User: Here are a nanobody and its target, an archaeal DUF3800 domain-containing protein.

Target: MDLDGYNDTTTSFFTLDACDGELATQIMRVLSLNKDEIESSWKQLLSDFPKIETRLRTQGIETPDVRMSINWDDAMILFTCSLEINNQQRPIQLGEQLSKERFGRFPWGNGSATKYLIEFLRPNKSLKDSKEAYDGMMKLIVKLDSFCQSEPLGDAKYANGLGGLTICGILDKNEAHELRKFFTGRMWSVSADEPLDGGVRDAIKHLVLILKSAERRGLGVMLRSHS

Starting design: QVQLQESGGGLVQAGGSLRLSCAASEHDSRIVLSGWFRQAPGKEREFVAAIELKYGYTYYADSVKGRFTISRDNAKRTQYLQMSSLKPEDTAVYYCAAARLFWDLDEPELYNYWGQGTQVTVSS

How does the nanobody sit?

Expert: Every structure and outcome here is a model's prediction, not a laboratory measurement. Numbering runs sequentially along each chain, without an antibody scheme.

In CDR2, Y55 and Y57 lie against target I118 and V142, and K54 forms a salt bridge with target D145. In CDR3, F102 rests on target V142, K143 and F147, while W103 reaches target T25 and M28. CDR1 meets target Q149.

User: The first step is W103→G + L110→D, both in CDR3. What happens?

Expert: By the model, this design is far more likely to bind, and it becomes the reference. W103 packed against target A24, T25, M28 and F147 and hydrogen-bonded to T25, whereas glycine only grazes target K143. D110 turns a packing contact with target R29 into a salt bridge, and binder L101 shifts from target C148 onto R29 and F147. Charge pairing and a less crowded loop may both help, but neither change is tested alone.

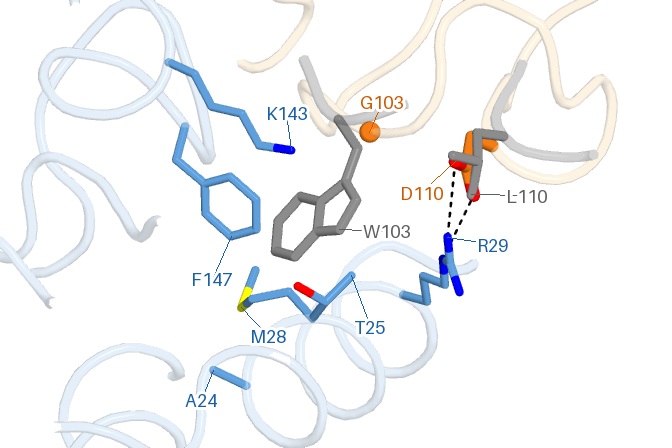
W103→G + L110→D near target T25, M28, R29 and F147, with old side chains gray, new ones orange and target residues blue. The close-ups each come from a single predicted structure, whose polar contacts are dashed; the description keeps to bonds found in a majority of the models.

User: And Y55→V in CDR2?

Expert: Predicted binding becomes far less likely. Tyrosine covered target I118, V142 and D145 and hydrogen-bonded to D145. With valine, the model cannot place the nanobody reliably. A short side chain without a hydroxyl probably cannot do both jobs.

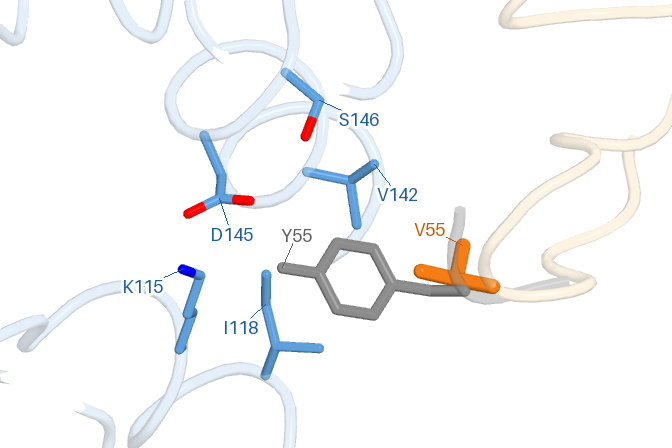
Y55→V laid onto the earlier pose, near target I118, V142 and D145.

User: What about R100→L + F102→W in CDR3?

Expert: The model rates this pair far less likely to bind. R100 hydrogen-bonded to the backbone of target S32, while leucine finds no lasting partner. The pose changes, with W102 moving toward target Y134, D135 and M138 and giving up the packing and backbone hydrogen bond that F102 made with target F147. Either change could be responsible.

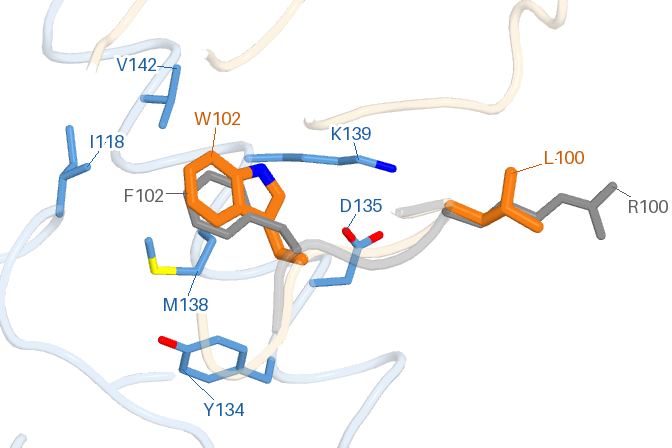
R100→L + F102→W with the old binder laid onto the new pose, near target Y134, D135, M138 and V142.

User: How does S29→N + L105→Y fare?

Expert: It is less likely to bind, by the model. In CDR1, serine brushed target Q149 and S150, and asparagine brushes only S150. In CDR3, tyrosine packs against target K139, which leucine only skimmed. These small shifts do not explain the decline.

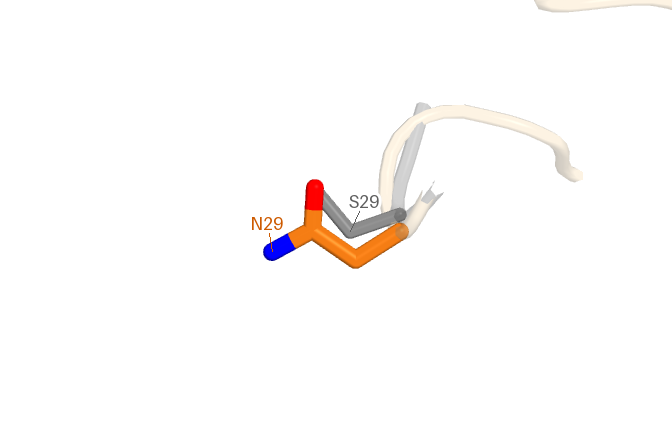
S29→N, with no target residue close enough to be drawn.

User: What does Y57→W do in CDR2?

Expert: The predicted chance of binding stays about the same, so the reference stands. Tryptophan keeps tyrosine's contacts with target M138 and V142 and adds Y134. There seems to be room for a larger ring, but no reward for it.

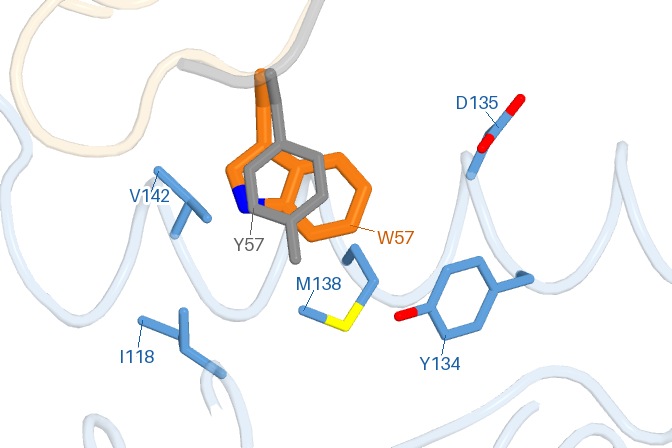
Y57→W near target Y134, M138 and V142.

User: And Y57→F?

Expert: This one is more likely to bind, by the model, and is the new reference. Phenylalanine holds target M138 and V142 and also packs against I118, while binder L105 settles onto target K139. Tyrosine's hydroxyl made no hydrogen bond to the target in the previous reference, so a plain ring plausibly fits this nonpolar patch better.

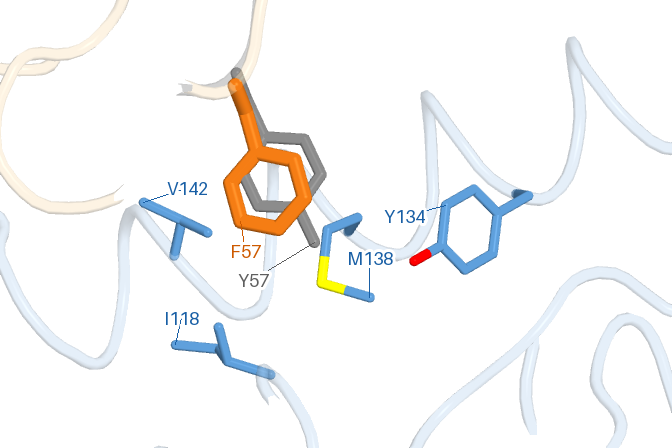
Y57→F near target I118, M138 and V142.

User: What comes of F102→Y in CDR3?

Expert: The model makes binding less likely. Tyrosine retains the contacts with target V142, K143 and F147, including the backbone hydrogen bond, but loses K139. Binder Y55 also stops packing against target D145. The added hydroxyl may be awkward in a closely fitted site.

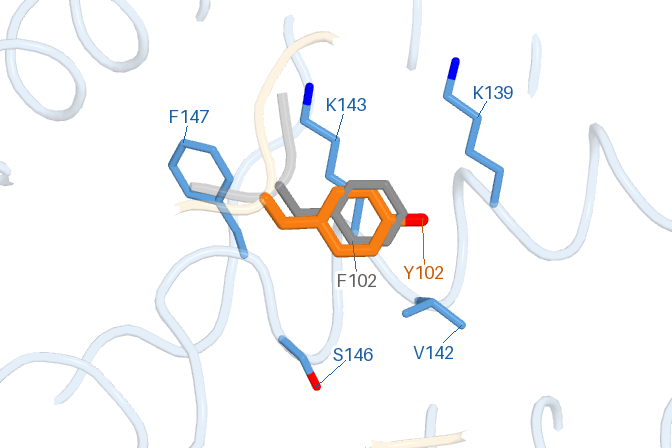
F102→Y among target K139, V142, K143 and F147.

User: How about Y55→W in CDR2?

Expert: That design is far less likely to bind, by the model. Tryptophan still covers target I118 and V142 and reaches K115, but loses both the packing and the hydrogen bond with D145. Taken with valine, this suggests that the position needs a ring and a well-placed hydroxyl.

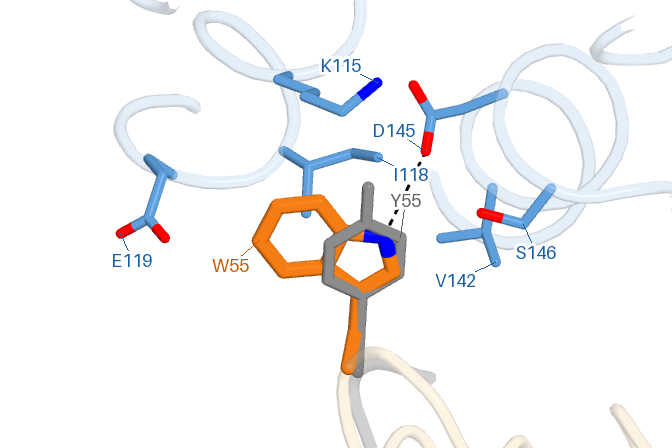
Y55→W near target K115, I118, V142 and D145.

User: What does the model make of R30→T in CDR1?

Expert: It finds binding far less likely and settles on no dependable pose. The arginine made only glancing contact with target Q149, so its contacts do not account for so large an effect.

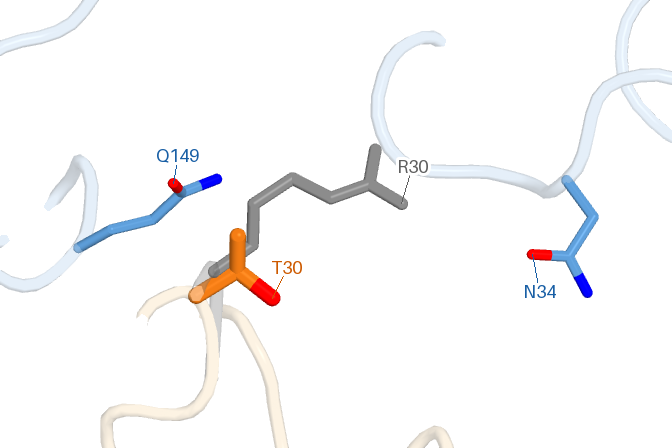
R30→T near target N34 and Q149.

User: And R30→L + D104→G?

Expert: Again the design is far less likely to bind, by the model, and its placement is uncertain. Besides replacing the arginine beside target Q149, this step removes a CDR3 acid that lay near the like-charged target E175. Any relief from that repulsion is not enough. Losing R30 is a plausible cause, given the threonine result, though glycine could also loosen CDR3.

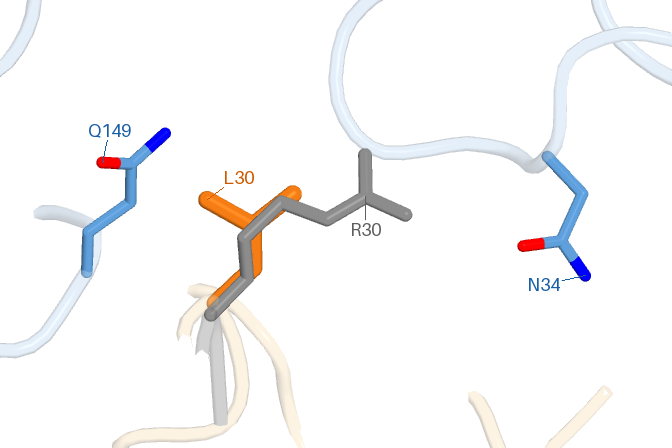
R30→L laid onto the earlier pose, near target N34 and Q149.

User: What follows from L101→N in CDR3?

Expert: The modelled likelihood of binding falls sharply. Leucine nestled against target M28, R29 and F147, and with asparagine no trustworthy pose emerges. The two are similar in size, so the likely problem is a polar amide on a largely greasy surface.

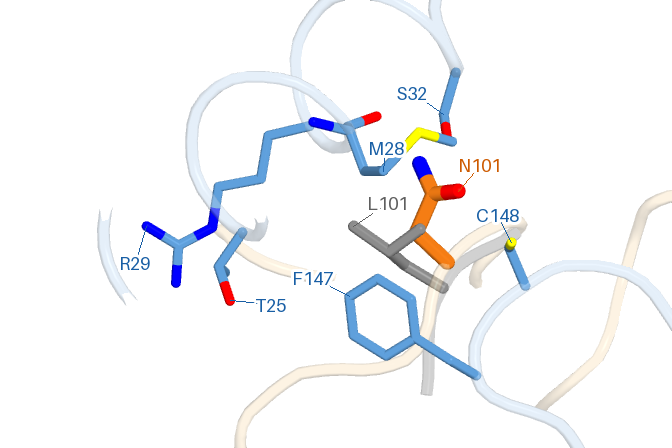
L101→N laid onto the earlier pose, near target M28, R29 and F147.

User: Where does Y59→N in CDR2 leave things?

Expert: It leaves the design less likely to bind, by the model. Tyrosine lay against target K139, which asparagine hardly reaches. A broad ring probably covers lysine's long carbon chain better than a short amide can.

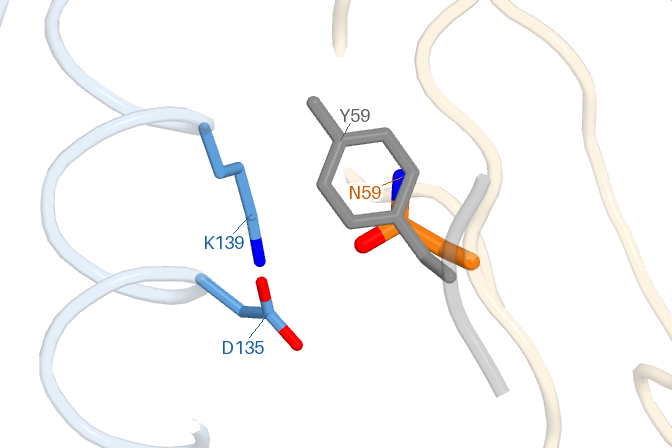
Y59→N near target D135 and K139.

User: What about E107→R in CDR3?

Expert: Binding is predicted to be more likely, and this becomes the reference. Glutamate had no consistent target contact, while arginine packs against target R29 despite their like charges. Elsewhere, binder R30 gains a salt bridge with target D74, F102 packs against target S146, and Y113 hydrogen-bonds to target N34.

Binder V32 leaves target Q149, K54 loses a hydrogen bond to target S146, and D62 no longer sits near the like-charged target E132. The benefit may come from this wider resettling more than from the new arginine's own contact.

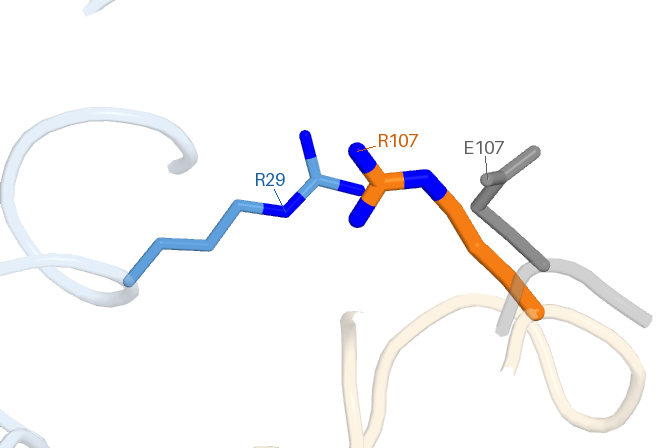
E107→R beside target R29.

User: How does F57→D + Y59→W in CDR2 turn out?

Expert: By the model, it is less likely to bind. Aspartate only skims target I118, M138 and V142, which phenylalanine covered. W59 keeps the contact with target K139 and adds packing and a hydrogen bond to the backbone of D135. Binder Y55 loses target V142, and F102 loses target S146. Putting a charge on the nonpolar patch is the likelier cause, although the two changes are not separated.

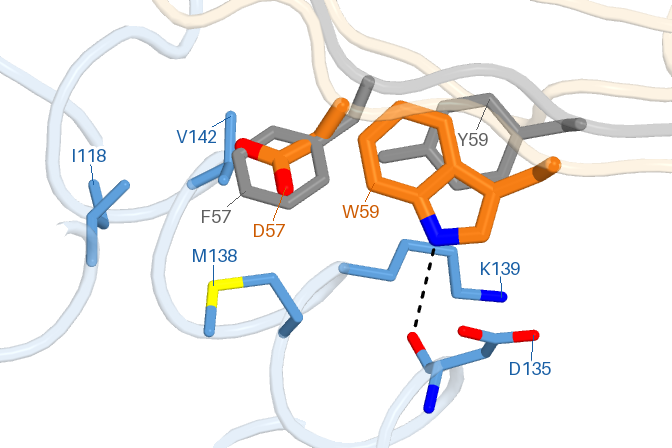
F57→D + Y59→W near target I118, D135, M138, K139 and V142.

User: And I31→V in CDR1?

Expert: It is about as likely to bind as the reference, by the model, and is not kept. The backbone of I31 hydrogen-bonded to target Q149, whereas V31 only touches it lightly. That bond appears to matter little.

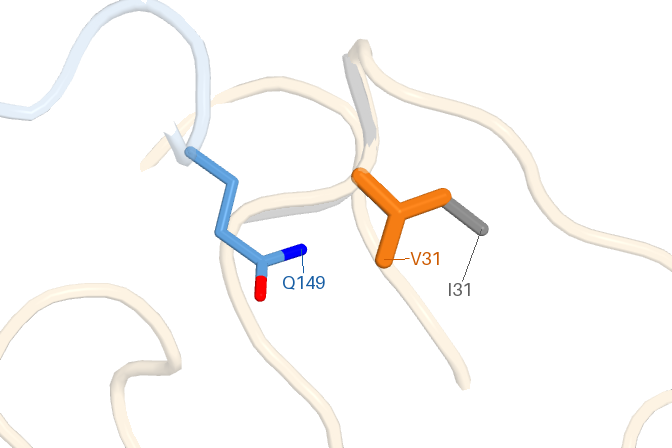
I31→V beside target Q149.

User: Which design comes out best overall?

Expert: The one carrying W103→G + L110→D + Y57→F + E107→R. The model is confident in its interface and finds it far more likely to bind than the start.

Final design: QVQLQESGGGLVQAGGSLRLSCAASEHDSRIVLSGWFRQAPGKEREFVAAIELKYGFTYYADSVKGRFTISRDNAKRTQYLQMSSLKPEDTAVYYCAAARLFGDLDRPEDYNYWGQGTQVTVSS

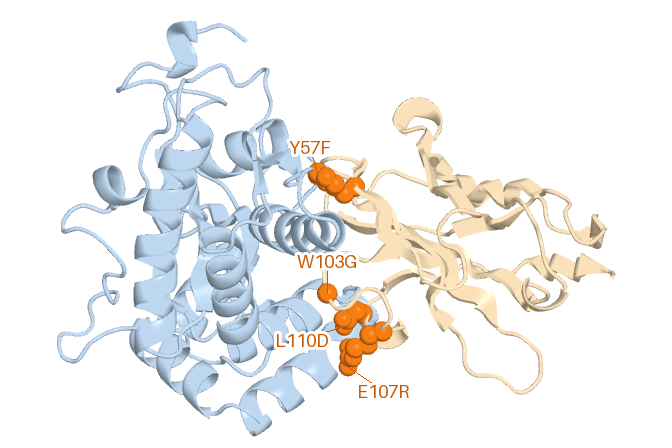
The whole final complex, with the target pale blue, the binder pale orange and side chains that differ from the start as orange spheres.

User: So what does this target want from a binder?

Expert: The predictions favor nonpolar cover on two patches. Target I118, M138 and V142 take binder F57 and Y55, whose hydroxyl reaches target D145 alongside binder K54. Around target F147, binder L101 covers target M28, while F102 lies on target V142 and K143. A ring at binder position 59 suits target K139.

At the edges, they favor keeping binder R30, which ends up paired with target D74, and placing R107 by target R29. G103 and D110 are supported only as a pair, and R100 is worth retaining, though it is never changed alone.

They argue against valine or tryptophan at binder position 55, asparagine at 59 or 101, tyrosine at 102, replacing R30, and probably an acid at 57. Larger rings bring no predicted gain in any step that tries them.